The target was a bacterial cysteine dioxygenase, an iron enzyme that oxidizes cysteine.

Target sequence: MAYTLDEFAADCRNALTEFPGPPGREKVRRLLERALGDDAFVAAHLGPEAVAPRKLLYQDPDLGFCIVAHVYKGPRSSQPHDHGPSWAIYGQVKGVTEMTDWRLVEPPKGDRPGKVERVRTYDLEPGQAKVYNEGDLHSPMRESETRLIRIEGQNLAKIDRDKFEPL

Starting design, a 63-residue minibinder with three helices: YEEKFREFAKELSTKELKKLLQAVQDAQVLNAQGKGGAKDPPEMKRLLKIQKRVLEEELAKRQ

Co-folded model of the target and the binder:
């Protein structure tokens, strides 16, 4: 029996309602890994016909969380960042993302970027999902094609974000 | 509520428990600062306290 997007979204909603805060997000992470391991789910939403760098698959009308598909055909990396007032969960479908976690050393001030230092670097491989709570600084590095699902706590993509740079 | 959360915590590895405990503690700080996003910060404070205690108890069982 395939795990459908509608079932996954309902399960996410239930998990986030049942255990507010980080524990509910951990439940969603586990649900996402289940979906990533379901061949039908992956084929339907991140198969060969998926080409968009960002496609909104679901937005919860009450809680506001979003399920988003990303297809990156070539190398793609980002500077250290967080998601502002939001949290996010990254689920790897294809390829490998090299993720670095950072620690804030000096907070941002006006136009001055925050200063961060490296804590750890690890791979996010197909079938794996990771939670980034509010303020968790991270940077993805992708050397080739990757496909992933992101779950975002807020759907407001027009949020000005603080800037961070390595020491 | 506590019993449901404890059943969930029992499913987690020791590594997952340690990581989640830290995340709950961070959320307590944000909630106390009014930055946690909760519609009812006092209720969130109570829930986070239960979460922290249950996670600490489960970690203690695993040494």
């Amino acid at each position: 029996m395939a795990y459908t997007l509608d079932e996954f979204a309902a399960d996410c909603r239930n998990a986030l309602t049942e255990f507010p805060g980080p524990p509910g997000r951990e439940k969603v992470r586990r649900l996402l890994e289940r979906a990533l391991g379901d061949d039908a789910f992956v084929a339907a939403h991140l198969g060969p016909e998926a080409v968009a760098p960002r496609k909104l698959l679901y937005q919860d009308p009450d809680l506001g969380f979003c399920i988003v598909a990303h297809v990156y055909k070539g190398p793609r990396s980002s500077q250290p960042h967080d998601h502002g007032p939001s949290w996010a969960i990254y689920g790897q479908v294809k390829g490998v993302t090299e993720m670095t976690d950072w620690r804030l050393v000096e907070p941002p001030k006006g136009d001055r970027p925050g200063k961060v230092e490296r804590v750890r670097t690890y791979d996010l491989e197909p079938g794996q999902a990771k939670v980034y709570n509010e303020g968790d600084l991270h940077s993805p590095m992708r050397e080739s094609e990757t496909r992933l699902i992101r779950i975002e706590g807020q759907n407001l993509a027009k949020i000005d974000r603080d800037k961070f740079e390595p020491l | 509520y506590e019993e449901k959360f404890r059943e969930f915590a029992k499913e987690l590895s020791t590594k997952e428990l340690k990581k989640l405990l830290q995340a709950v503690q961070d959320a307590q700080v944000l909630n106390a600062q009014g930055k946690g996003g909760a519609k009812d910060p006092p209720e969130m404070k109570r829930l986070l306290k239960i979460q922290k205690r249950v996670l600490e108890e489960e970690l203690a069982k695993r040494q």

The site centered on an exposed, largely nonpolar target loop running from Phe19 to Pro23. Beside it lay the target's charged helical residues Glu18, Glu26, Lys27, Arg29 and Arg30, with Glu134 in another loop. All structures and binding outcomes were computed predictions, with no experimental measurements behind them.

## Variant 1: Tyr1Trp, Gln51Ala

In the starting design, the first incumbent, binder Tyr1 lay against target Phe19, while Gln51 in helix 3 touched target Pro23 and hydrogen-bonded to the Pro20 backbone. The variant was a keeper, predicted to bind better, and both substitutions were carried forward.

Trp1 retained Phe19 and added a hydrogen bond to the target's Glu18 backbone, while Ala51 only grazed Pro23. Binder Phe8 and Leu12 reached target Arg30, although Lys4 lost its salt bridge to Glu18. Either the new bond or a resettling around the smaller alanine may have helped.

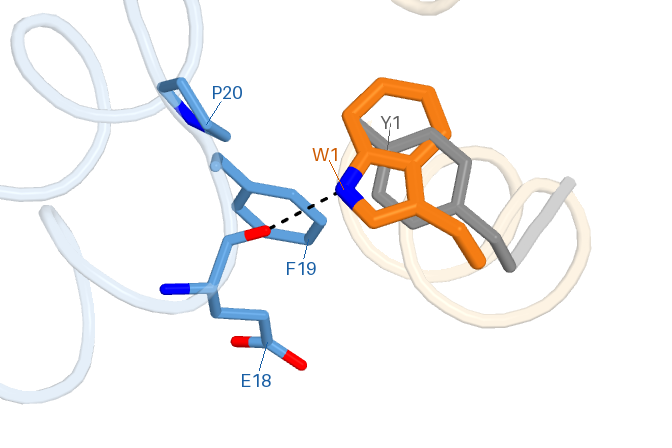
Tyr1Trp beside target Glu18, Phe19 and Pro20, with the old side chain gray, the new one orange and target residues blue. Each close-up shows one of several predicted models, with close polar atoms joined by dashes; the text follows the consensus of the predictions, so the two can differ.

## Variant 2: Glu11Arg, Val24Lys

Binder Glu11 in helix 1 formed a salt bridge with target Arg30, and Val24 in helix 2 contacted target Pro23. The predicted verdict was severe impairment. No reliable complex emerged, plausibly because Arg11 replaced attraction with repulsion and Lys24 brought charge onto a nonpolar surface.

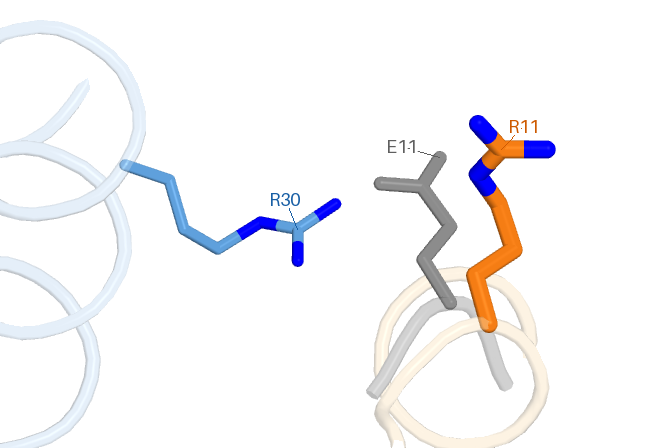
Glu11Arg overlaid on the earlier pose, near target Arg30.

## Variant 3: Trp1Leu, Leu30Arg

Binder Trp1 engaged target Glu18 and Phe19, and Leu30 in helix 2 touched target Glu134. Introducing the pair left predicted binding about the same, so the incumbent stayed.

Leu1 kept Phe19 but lost the hydrogen bond. The binder's new Arg30 bonded to the Glu134 backbone, and its Lys4 regained the Glu18 salt bridge. Gains and losses may have canceled.

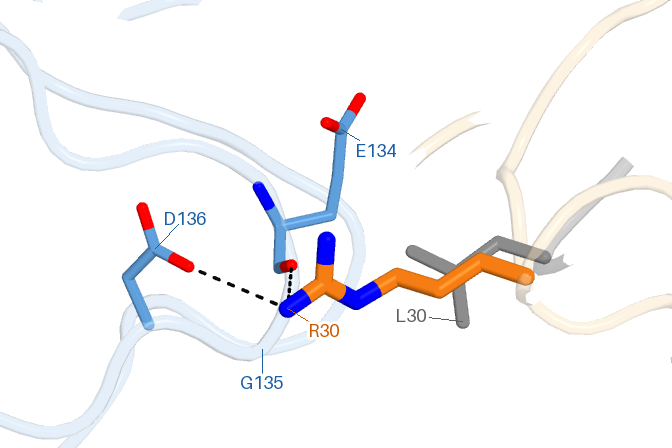
Leu30Arg beside target Glu134, Gly135 and Asp136.

## Variant 4: Lys4Arg, Phe5Met

In helix 1, binder Lys4 and Phe5 both contacted target Phe19, with Phe5 also reaching Pro23. Binding was expected to be stronger than the incumbent's, and both substitutions were adopted.

Arg4 lay along target Glu18 and Phe19 and formed a salt bridge with Glu18. Met5 preserved its predecessor's contacts, though binder Phe8 lost Phe19. Arginine's reach or methionine's flexibility could explain the gain.

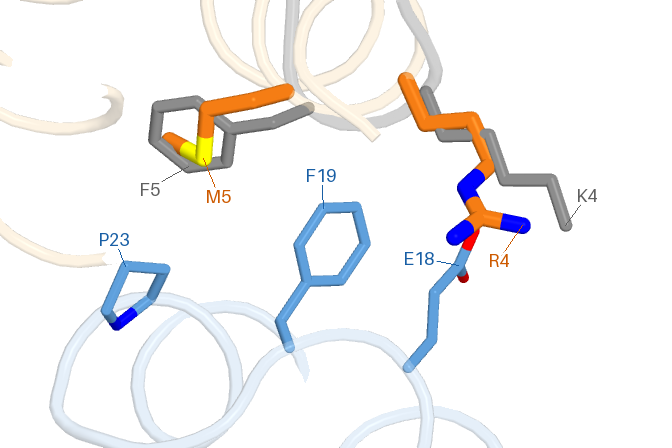
Lys4Arg and Phe5Met with target Glu18, Phe19 and Pro23.

## Variant 5: Leu12Pro, Leu30Tyr

Binder Leu12, in the loop after helix 1, rested against target Glu26 and Arg30, and Leu30 against target Glu134. Predicted affinity fell, and the variant was set aside.

Tyr30 added target Gly135, but Pro12 only brushed target Arg30, which binder Phe8 also lost. Proline may have distorted the loop and loosened this edge.

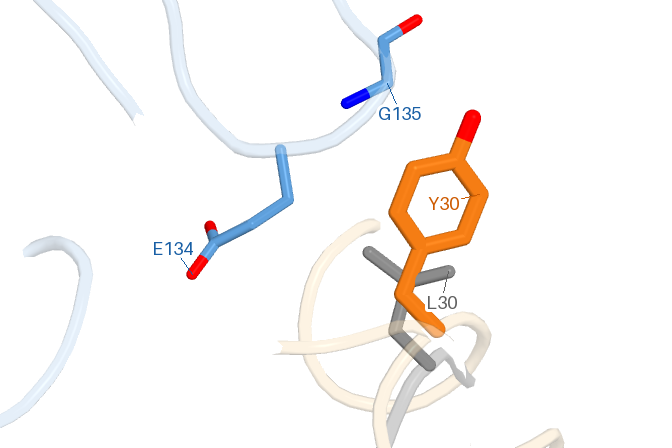
Leu30Tyr beside target Glu134 and Gly135.

## Variant 6: Ala23Phe, Val24Phe

Binder Ala23 and Val24 in helix 2 sat on target Pro22 and Pro23, respectively. The variant was dropped, with far worse predicted binding. It could not be placed reliably, suggesting that two aromatic rings were too bulky for this close approach.

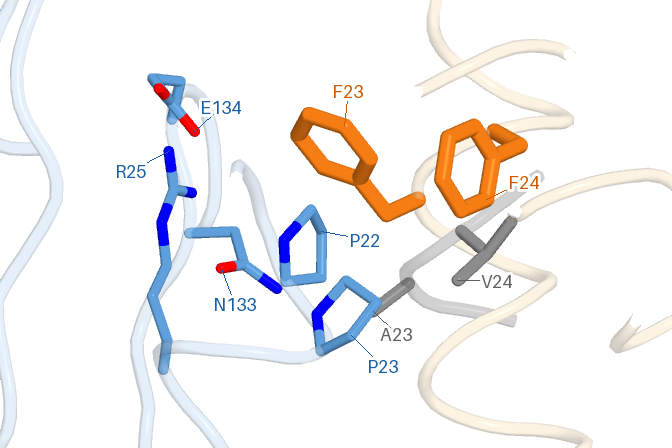
Ala23Phe and Val24Phe near target Pro22, Pro23 and Arg25.

## Variant 7: Phe8Asp, Leu20Ile

Binder Phe8 in helix 1 lay across target Glu26, Lys27 and Arg30, while Leu20 in helix 2 covered target Pro22, Pro23 and Glu26. The computed verdict was a large impairment, without a dependable binding geometry. Aspartate probably sacrificed broad packing and approached a like charge at Glu26, while isoleucine's different branching may also have fitted poorly.

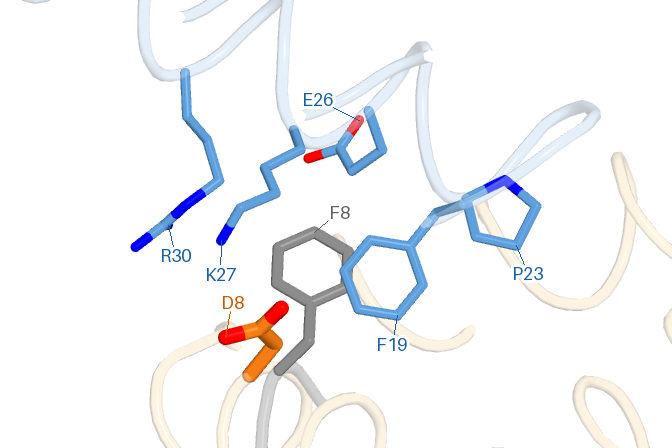
Phe8Asp overlaid on the earlier pose, near target Glu26, Lys27 and Arg30.

## Variant 8: Leu30Ile, Leu48Phe

Binder Leu30 touched target Glu134, and Leu48 in helix 3 scarcely reached target Pro22. Introducing both substitutions left modeled binding essentially unchanged, and neither was retained. Ile30 kept its contact and Phe48 settled onto target Gly21 and Pro22, but the added packing brought no evident benefit.

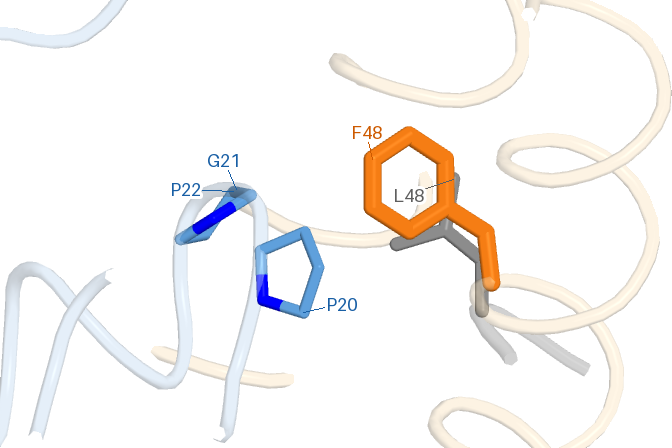
Leu48Phe beside target Pro20, Gly21 and Pro22.

## Variant 9: Phe8Tyr, Leu20His

Binder Phe8 contacted target Glu26, Lys27 and Arg30, and Leu20 met target Pro22, Pro23 and Glu26. Expected binding was far weaker than the incumbent's. No trustworthy arrangement was found; both replacements added polar groups, which may have been costly to bury.

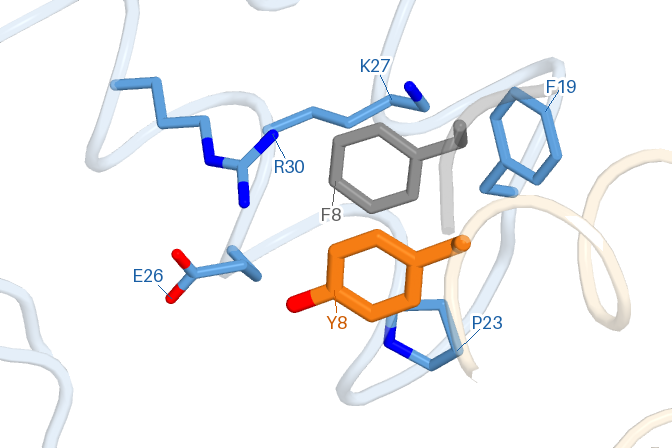
Phe8Tyr near target Phe19, Pro23, Glu26, Lys27 and Arg30.

## Variant 10: Met5Trp, Phe8Tyr

Binder Met5 spanned target Phe19 and Pro23, beside Phe8 on the target's Glu26, Lys27 and Arg30. Predicted affinity fell sharply.

Trp5 kept both contacts, while Tyr8 hydrogen-bonded to the Lys27 backbone but lost Glu26. The larger ring at position 5 or the added hydroxyl may have disturbed the seating of helix 1.

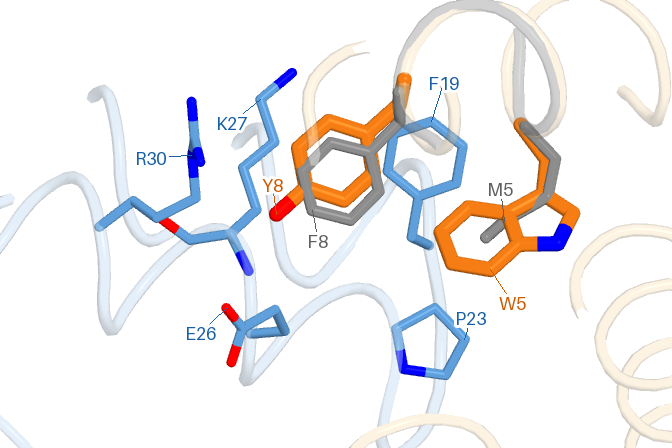
Met5Trp and Phe8Tyr with target Phe19, Pro23, Glu26 and Lys27.

## Variant 11: Arg4Met, Leu20Trp

Binder Arg4 paired with target Glu18, and Leu20 covered target Pro22, Pro23 and Glu26. The variant was discarded, being predicted to bind far worse. Its placement was uncertain, but methionine could not supply the salt bridge, and tryptophan probably crowded the prolines.

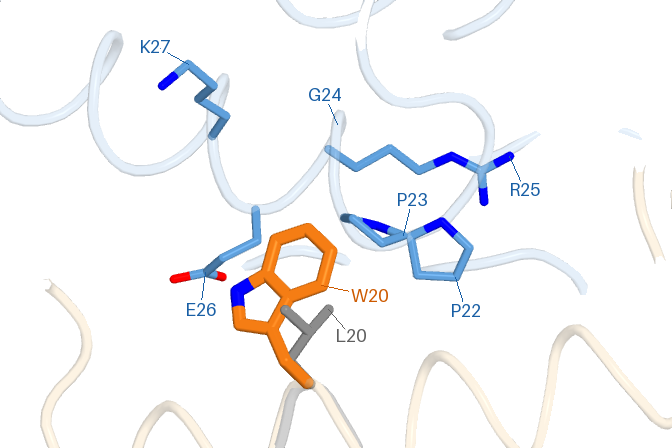
Leu20Trp overlaid on the earlier pose, near target Pro22, Pro23 and Glu26.

## Variant 12: Trp1Tyr, Glu7Ala, Lys45Ala

Binder Trp1 touched target Phe19 and bonded to the Glu18 backbone; Glu7 in helix 1 and Lys45 in helix 3 had no persistent target contacts. The predicted verdict was improvement, and all three substitutions entered the incumbent.

Tyr1 kept Phe19, and neither alanine engaged the target. Binder Arg4 traded its Glu18 salt bridge for a backbone hydrogen bond, Phe8 regained target Phe19, and Met44 added target Gly21. The benefit may have come from this repacking, with no single substitution clearly responsible.

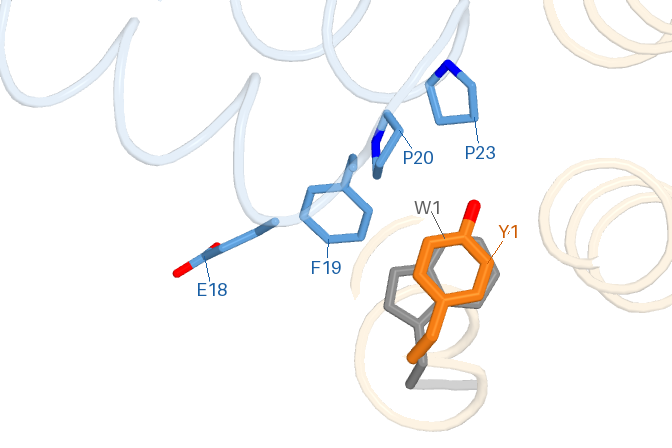
Trp1Tyr beside target Glu18, Phe19, Pro20 and Pro23.

## Variant 13: Arg4Asn, Ala51Met

Binder Arg4 contacted target Phe19 and bonded to the Glu18 backbone, while Ala51 grazed target Pro23. Introducing the pair greatly lowered predicted binding.

Asn4 still touched both partners and hydrogen-bonded to Glu18, and Met51 reached target Phe19, Pro20 and Pro23. Binder Met44 lost target Gly21, but the contacts did not explain so large a decline.

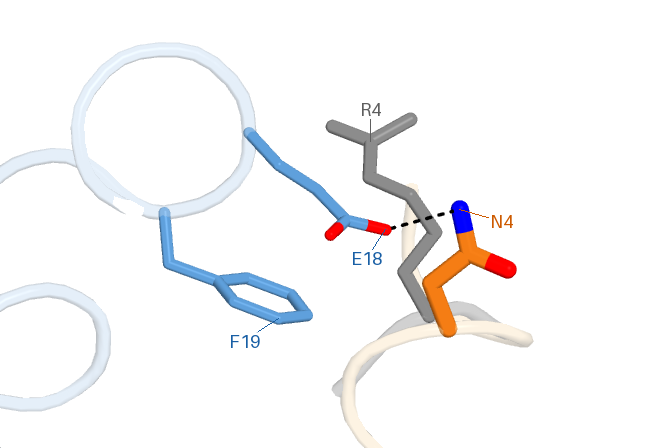
Arg4Asn beside target Glu18 and Phe19.

## Variant 14: Arg4Asn, Leu20Lys, Ala51Phe

Binder Arg4 engaged target Glu18 and Phe19, Leu20 covered target Pro22 and Pro23, and Ala51 skimmed Pro23. Binding was expected to be much weaker than the incumbent's. No credible complex formed, perhaps because lysine brought charge to the prolines and phenylalanine added crowding.

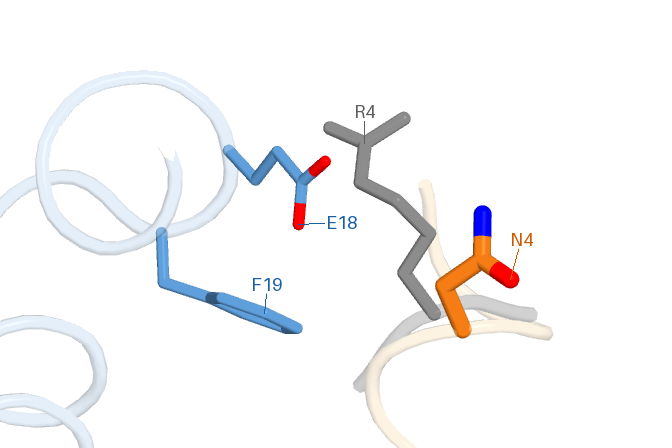
Arg4Asn overlaid on the earlier pose, near target Glu18 and Phe19.

## Variant 15: Tyr1Ile, Gly36Arg

Binder Tyr1 rested on target Phe19, and Gly36, in the loop after helix 2, lightly touched target Pro85 and Glu134. Computed affinity fell steeply.

Ile1 retained Phe19, while Arg36 formed a salt bridge with Glu134 but approached target Arg25. Binder Phe8 lost target Pro23, and Met44 lost Gly21. Charge repulsion, reduced loop flexibility or the missing aromatic ring could have contributed.

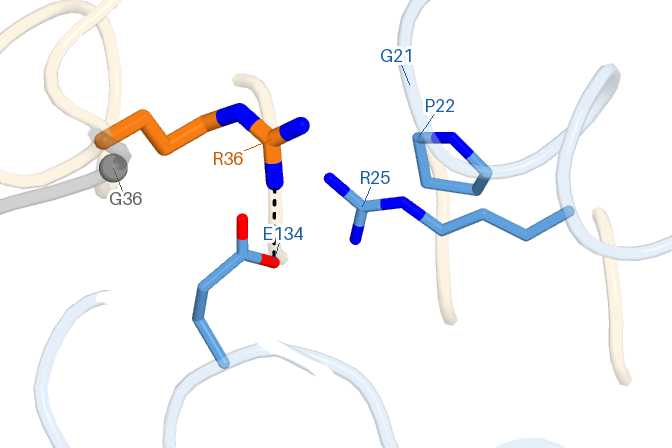
Gly36Arg near target Arg25 and Glu134.

## Variant 16: Glu16Arg, Leu20Trp

Binder Glu16 in helix 2 formed salt bridges with target Arg29 and Arg30 despite nearby Glu26, and Leu20 covered target Pro22 and Pro23. The variant was rejected, with far poorer predicted binding and no reliable placement. Arg16 probably faced repulsion from both arginines, compounding the bulk of Trp20.

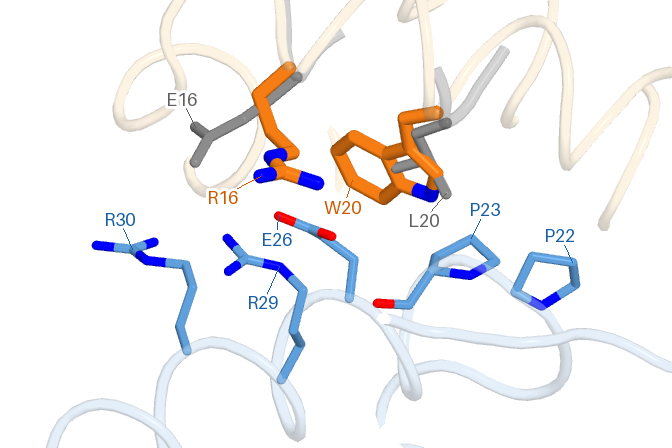
Glu16Arg and Leu20Trp near target Pro22, Pro23, Arg29 and Arg30.

## Variant 17: Leu20Trp, Val24Tyr

Binder Leu20 and Val24 shared target Pro23, with Leu20 also touching Pro22. The modeled verdict was severe impairment. The binding geometry was unresolved, possibly because the large rings held helix 2 away from the loop.

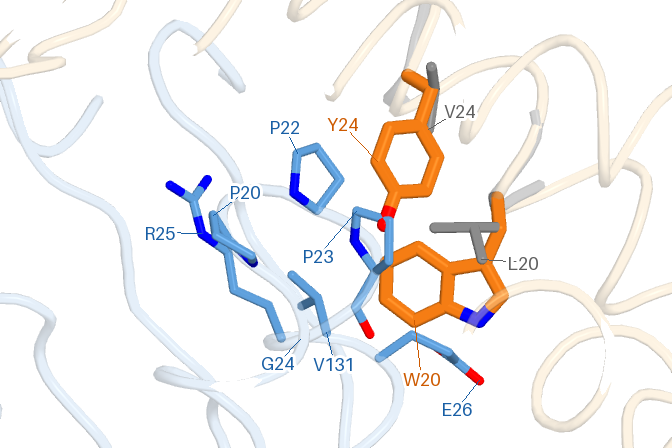
Leu20Trp and Val24Tyr overlaid on the earlier pose, near target Pro22 and Pro23.

## Variant 18: Gly36Tyr, Ala51Leu

Binder Gly36 made only glancing contact with target Pro85 and Glu134, as did Ala51 with target Pro23. Introducing these substitutions lowered predicted binding greatly.

Tyr36 hydrogen-bonded to target Arg25, and Leu51 pressed against Pro23. However, binder Tyr1 shifted from target Phe19 to Pro20, Val24 moved from Pro23 to Pro22, and Met44 lost Pro20. The added bulk apparently displaced the binder.

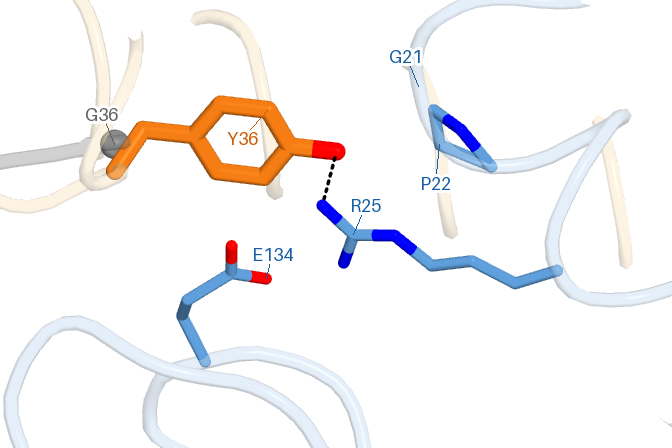
Gly36Tyr near target Arg25 and Glu134.

## The resulting design and its interface

Variant 12 was the best overall, predicted to bind far better than the start and modeled with a confident interface. It carried Lys4Arg, Phe5Met, Glu7Ala, Lys45Ala and Gln51Ala, with position 1 restored to tyrosine.

Final sequence: YEERMRAFAKELSTKELKKLLQAVQDAQVLNAQGKGGAKDPPEMARLLKIAKRVLEEELAKRQ

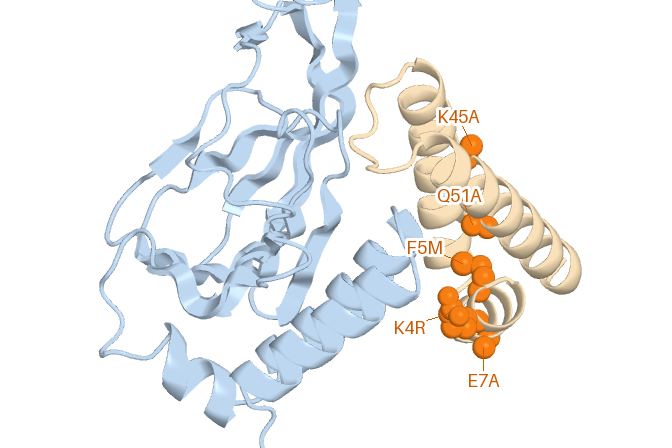
The final complex, with the target pale blue, the binder pale orange and side chains differing from the start as orange spheres.

Because substitutions always came in groups, preferences at single positions remained inferences. The predictions favored a close nonpolar fit around the target's Phe19 to Pro23 loop: an aromatic residue at binder position 1, Met5, Phe8, Leu20, compact side chains at 23, 24, 27 and 51, and Met44 and Leu47 over target Pro20. Around this core, they favored binder Arg4 against target Glu18, Leu12 against target Arg30, and acidic residues at 11 and 16 facing the target's arginines. Binder position 30 appeared more tolerant.

The predictions argued against replacing binder Phe8 or Leu20, reversing either acidic charge, placing proline at 12, or enlarging positions 23, 24, 36 and 51, even where a larger side chain added contacts.